The target is a peroxiredoxin from Pseudomonadota, and the binder is a nanobody. The site combines parts of two helices with neighboring loops and the target's N-terminus. All structures and outcomes here come from a model's predictions, and none has been measured.

The target sequence is: MPGVRGLTIVVASTDAERFGSACTLASAHAALGGRTRLYLHDAAVRVLTAEHRLLATAQELGVAVIACQTGLAAQGVALPAGTEGGGMVSLLADLGDDRLIVV

The starting nanobody, numbered sequentially rather than by an antibody scheme, is: QVQLQESGGGLVQAGGSLRLSCAASGTTSGVVLTGWYRQAPGKEREFVATISRGGIAYYADSVKGRFTISRDNAKNTVYLQMNSLKPEDTAVYYCAVIYNGVYRTHYWGQGTQVTVSS

Here is the predicted structure of the unmutated complex.
């Protein structure tokens, strides 16, 4: 369906409540059929070290989860199956007409 | 290519129920969401409900509590149970599937008319 613009969400903090909100927003946007990307910047990659119900829900709805490569290295976090490695430059290069927000 | 066949529409009195079906055939392996949208005359198409492969469902606020989306994976069929129907629910109901990918491609059925009389 035309009319649903993509959404790219940059998770820039380690705050658990903000991360839950980012996942909820991503899931709602994906449920409406929109392309949805969730980029874990820097230390935010640490959310990948444990199970997270809202993140798992977002992934089931087709939200692309992208982890900062520099963040993964700095935090010693292995990239889980179903998650991509990436960086801010490649994220923006592929942005197109997505809405971009920072949480 | 996926092909979608909607059925189950019709005329019903307010307060009544209908069950819509969306049977999918063809290439379904990349589908992440199957959902229902509706379009009333003179209005834009609006979201009604969607369901993931694993059964996670989302609803528009206007139908929450009255409509239930479900799926039968063996039949590649998604259902919309519509209870407590109101005249405001009158619309053409479209099934849509969404493929995962760079540009989440949508495929639409032809629609089925639902008319709720007062």
């Amino acid at each position: 369906m035309p009319g649903v613009r993509g959404l790219t969400i940059v998770v820039a903090s380690t705050d658990a409540e903000r991360f839950g909100s980012a996942c909820t927003l991503a899931s709602a946007h994906a449920a409406l059929g929109g392309r949805t990307r969730l980029y874990l910047h820097d230390a935010a990659v640490r959310v990948l070290t444990a199970e997270h119900r809202l993140l798992a829900t977002a992934q089931e709805l087709g939200v692309a989860v992208i982890a900062c490569q520099t963040g993964l290295a700095a935090q010693g976090v292995a990239l889980p199956a179903g998650t991509e490695g990436g960086g801010m430059v490649s994220l923006l290069a592929d942005l197109g007409d997505d809405r971009l927000i920072v949480v | 290519q996926v092909q979608l066949q909607e059925s189950g529409g019709g005329l019903v009195q307010a307060g009544g129920s209908l069950r819509l079906s969306c049977a999918a055939s063809g290439t379904t392996s990349g589908v992440v969401l199957t959902g229902w949208y509706r379009q009333a005359p003179g209005k834009e198409r609006e979201f009604v409900a969607t369901i993931s492969r694993g059964g996670i469902a989302y609803y528009a606020d206007s139908v929450k509590g009255r409509f239930t989306i479900s799926r039968d994976n063996a039949k590649n069929t998604v259902y919309l149970q519509m209870n407590s129907l109101k005249p405001e629910d009158t619309a053409v109901y479209y099934c849509a599937v969404i493929y995962n990918g760079v540009y989440r491609t949508h495929y639409w059925g032809q629609g089925t008319q639902v008319t709720v009389s007062s």

At the outset, the nanobody's CDR2 meets the target's helical residues A31, T57, E60 and L61. CDR3 lies along the target's G33 to R35 loop, and the framework covers target L32 and M1. Substitutions are always in the nanobody, and each trial is compared with the parent sequence, the best design so far.

We begin with S52R and R104Q, which are predicted to weaken binding greatly. In the parent sequence, S52 hydrogen-bonds to target E60, and R104 to the backbone of target G34, L61 and G62. The model cannot place the variant reliably, and either substitution could be responsible.

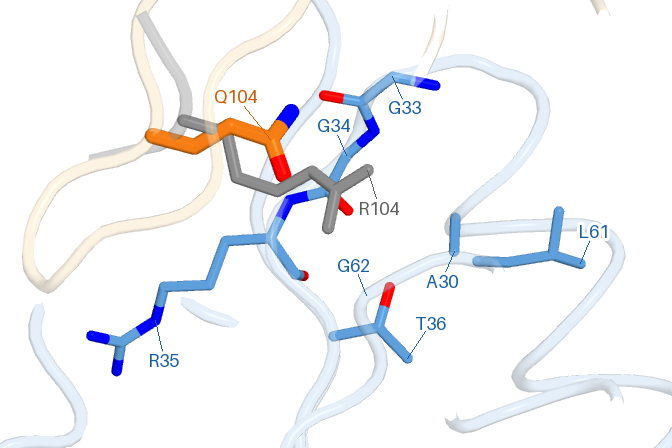
R104Q overlaid on the parent's pose near target G34, R35, L61 and G62, with the old side chain gray, the new one orange and target residues blue. The close-ups each come from a single predicted structure, whose polar contacts are dashed; a bond that most other predictions lack is treated as absent in the text.

Next, L33F with S52R is also predicted to weaken binding sharply. Nanobody L33 only grazes target A30, A31 and L61. No dependable pose emerges, but arginine may be too long for serine's place beside E60, despite its complementary charge.

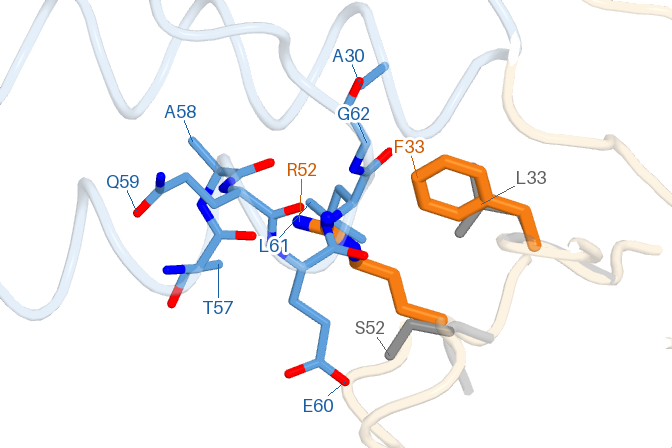
L33F and S52R overlaid on the parent's pose near target A30, E60 and L61.

The third trial, V32N with Y99L, is predicted to strengthen binding. V32 has no lasting target contact, whereas asparagine hydrogen-bonds to the backbone of target E60, a plausible source of the gain. Position 99 makes no stable contact either way. Nanobody L33 now rests against target L61 and Y37 against target M1, while R104 loses its bond to G62. This becomes the parent sequence.

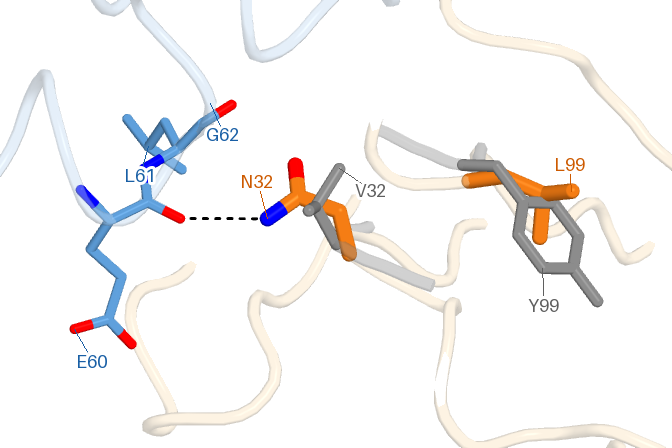
V32N and Y99L, with target E60, L61 and G62.

For Y58A with R104H, predicted binding is much weaker. Y58 covers target S27, A31 and L61, and R104 now bonds to the backbone of target A30 and L61. The variant has no trustworthy pose; both shorter side chains may fall short of their partners.

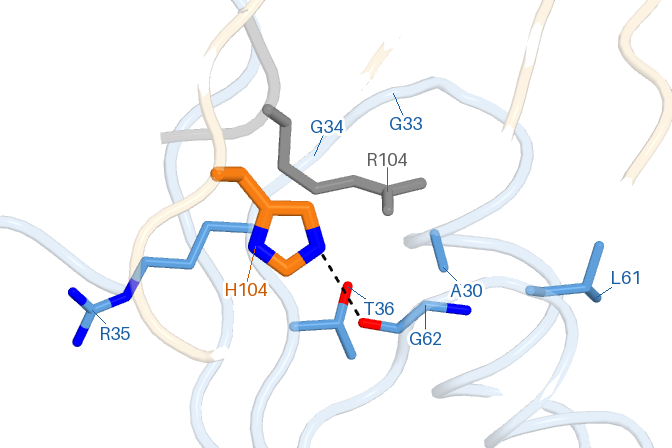
R104H near target A30, G34, R35 and L61.

Y58I and H106R together are predicted to strengthen binding. Isoleucine gives up target S27 but keeps A31 and L61, nonpolar partners that suit it. H106 bonds to the backbone of target M1 and touches G33; arginine bonds to the backbone of target L32 instead, and nanobody I98 regains contact with G33. Neither substitution can take sole credit, and both carry forward.

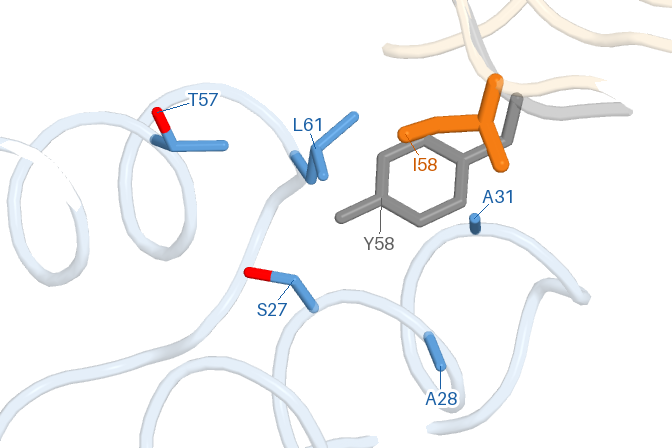
Y58I beside target S27, A31 and L61.

With N32V and V102P, the model predicts a large loss of binding. Valine cannot make asparagine's hydrogen bond and merely brushes target E60, L61 and G62. Position 102 skims target R35 before and after, so the lost bond is the likelier cause.

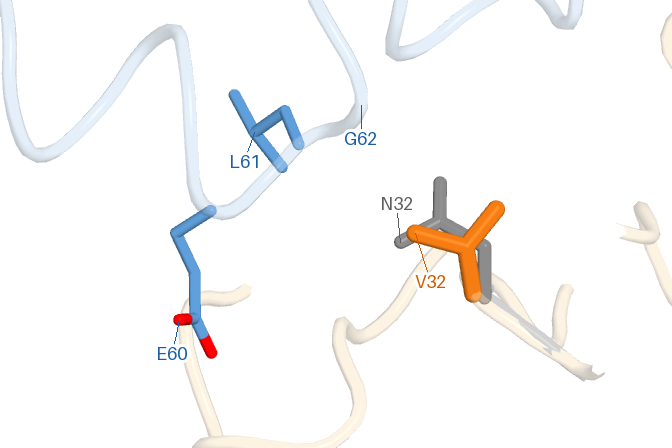
N32V beside target E60, L61 and G62.

G54D plus R106S is predicted to weaken binding severely. G54 bonds to target E60 through its backbone, and R106 reaches the backbone of target L32. The variant's placement is uncertain, but aspartate would put like charges together, and serine is probably too short to stand in for arginine.

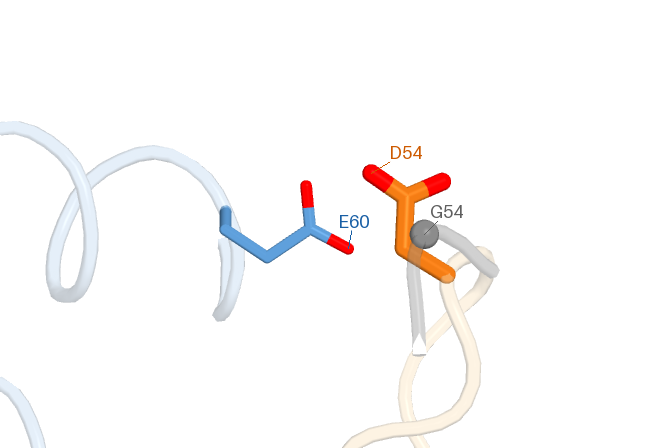
G54D beside target E60.

Now S52P and R104L: predicted binding again falls steeply, with no reliable pose. Proline lacks the hydroxyl that S52 offers target E60, and leucine's side chain cannot donate R104's hydrogen bonds to the target backbone.

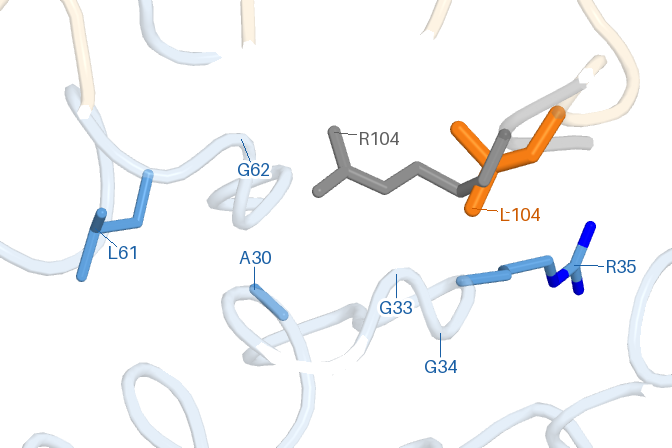
R104L overlaid on the parent's pose near target A30, R35 and L61.

Pairing V102G with R104L is likewise predicted to weaken binding greatly, leaving the complex unresolved. V102 hardly reaches target R35, so suspicion falls on losing R104, which lies against that residue and bonds to the backbone of A30 and L61.

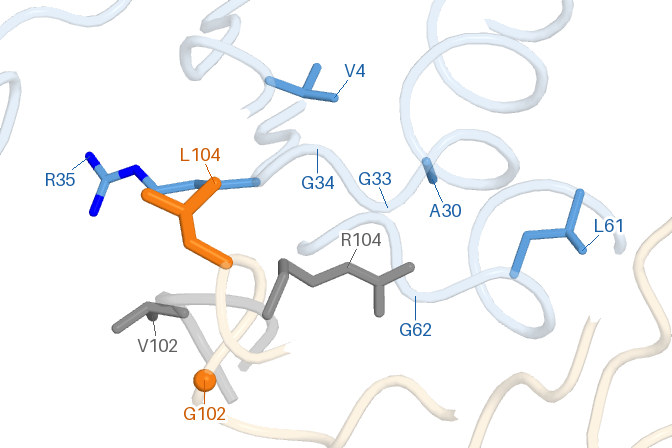
R104L and V102G overlaid on the parent's pose near target A30, R35 and L61.

G54R with I56Y is predicted to weaken binding. R54 keeps the backbone bond to target E60 and adds a salt bridge, and nanobody R45 gains contact with target M1. Tyrosine at 56 keeps target T57 and L61 but loses isoleucine's contact with E60. The contacts do not clearly explain the result; a new salt bridge is no guarantee of improvement.

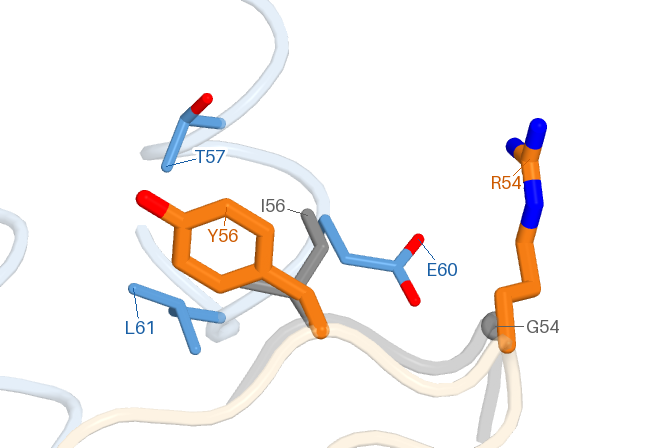
I56Y and G54R beside target T57, E60 and L61.

The combination of N32I and N100S is predicted to weaken binding substantially. Isoleucine drops the bond to target E60 and only grazes L61 and G62, while position 100 still has no lasting contact. Nanobody Y37 trades target M1 for a bond to the backbone of target L32. As with valine, a nonpolar residue at 32 seems costly.

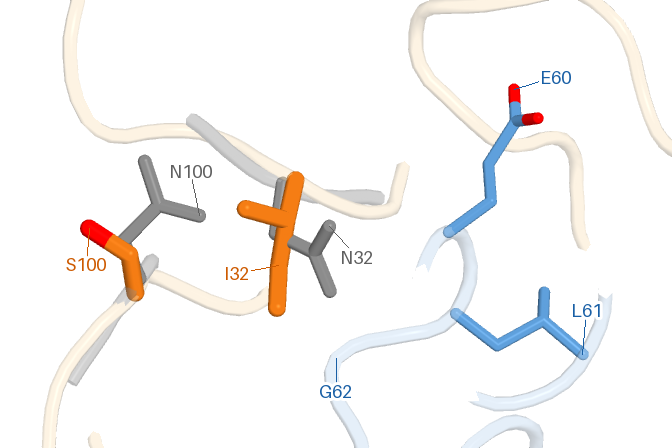
N32I and N100S, with target E60, L61 and G62.

For I56R and R104N, the prediction is far weaker binding and no settled pose. Arginine would bring charge where I56 lies across target T57, E60 and L61. Asparagine can donate hydrogen bonds, but probably lacks R104's reach.

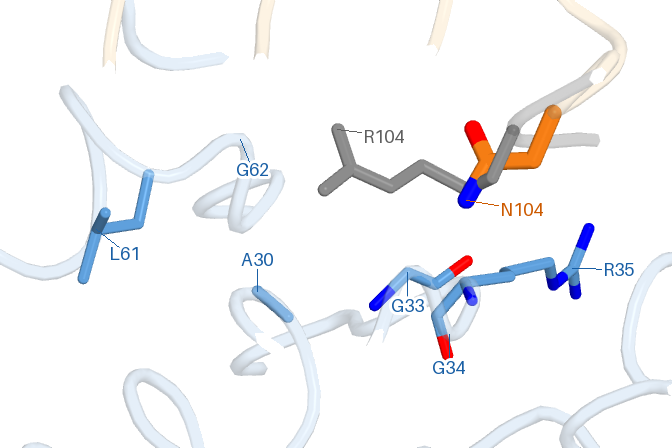
R104N overlaid on the parent's pose near target A30, R35 and L61.

I58V with V102P is predicted to strengthen binding. Valine keeps isoleucine's contacts with target A31 and L61, proline still just skims target R35, and nanobody R45 picks up target M1. These small shifts do not fully explain the gain. Proline's presence here does suggest that N32V drove the earlier loss. We take this as the new parent sequence.

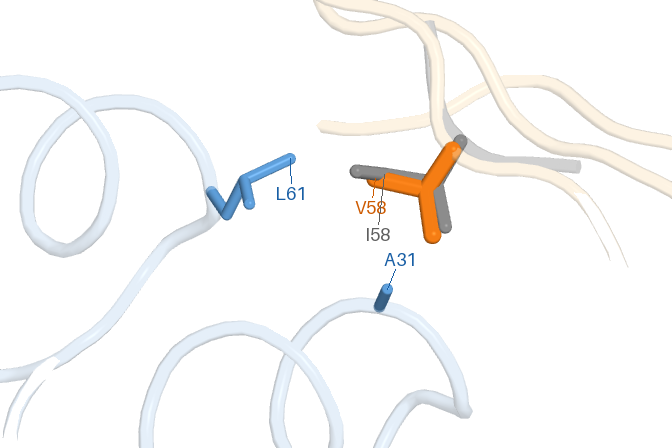
I58V beside target A31 and L61.

Introducing N32Q and G54Y is predicted to weaken binding drastically. Both original residues hydrogen-bond to target E60, and the model cannot position the variant with confidence. Glutamine's extra length may misplace the amide, or tyrosine may crowd the space that glycine leaves.

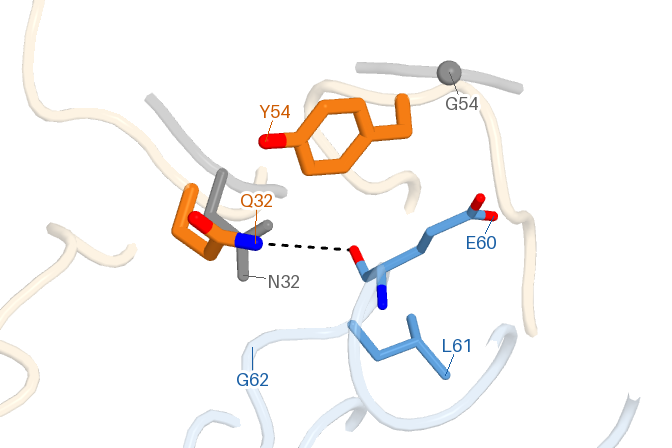
N32Q and G54Y beside target E60, L61 and G62.

V58F with I98R gives much weaker predicted binding and no dependable pose. V58 sits against target A31 and L61, and I98 against target G33. Since tyrosine once fit at 58, ring size alone is a poor explanation; a long, charged residue at 98 may be the greater problem.

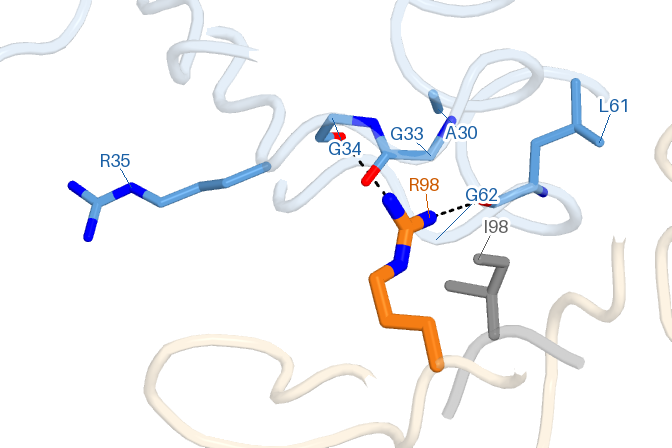
I98R near target G33, G34 and R35.

I98T and R106Y are predicted to weaken binding heavily, again without a clear placement. Threonine offers target G33 less nonpolar surface than isoleucine, and tyrosine may not reproduce arginine's bond to the backbone of target L32.

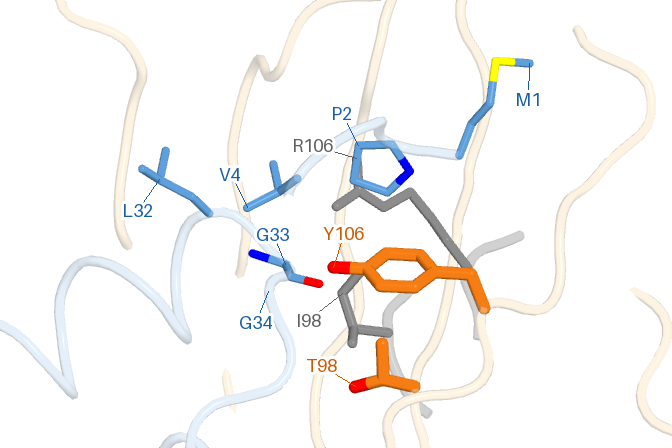
R106Y and I98T near target M1, L32 and G33.

With L33V and I98L, predicted binding drops sharply and the pose is undetermined. Nanobody L33 rests on target A31 and L61, and I98 on target G33. Both substitutions preserve nonpolar character, so exact length or branching probably matters at one or both positions.

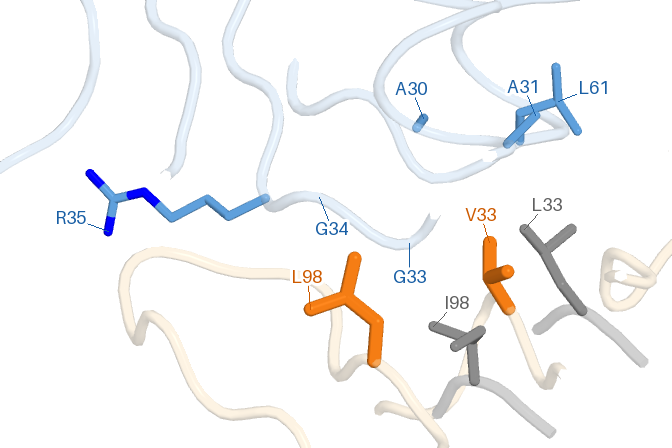
L33V and I98L near target A31, G33 and L61.

The best design is therefore the one from the I58V and V102P trial. It differs from the start by V32N, Y58V, Y99L, V102P and H106R, and is predicted to bind far more strongly, with a confidently modelled interface.

Its sequence is: QVQLQESGGGLVQAGGSLRLSCAASGTTSGVNLTGWYRQAPGKEREFVATISRGGIAVYADSVKGRFTISRDNAKNTVYLQMNSLKPEDTAVYYCAVILNGPYRTRYWGQGTQVTVSS

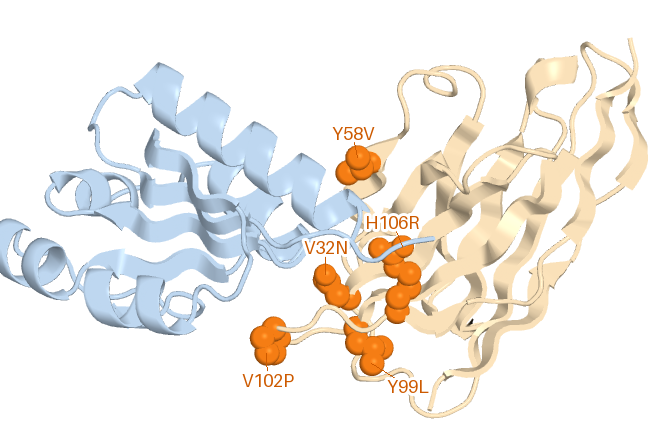
The final complex, with the target pale blue, the nanobody pale orange and side chains that differ from the start as orange spheres.

So what does this target want? The predictions favor aliphatic side chains over its A31 and L61 patch, supplied by nanobody L33, I56 and V58, with I98 against target G33. Around target E60, they favor small hydrogen-bonding partners: N32, S52 and the backbone of G54. They also favor long donors, R104 and R106, reaching the target backbone at A30, L61 and L32. In the framework, F47 covers target L32, while Y37, R45 and W108 surround target M1.

The predictions argue against nonpolar residues at 32, bulk or charge at 52 and 54, shortening either CDR3 arginine, and even conservative swaps at 33 and 98. Because the substitutions come in pairs, each of these single-position lessons remains an inference.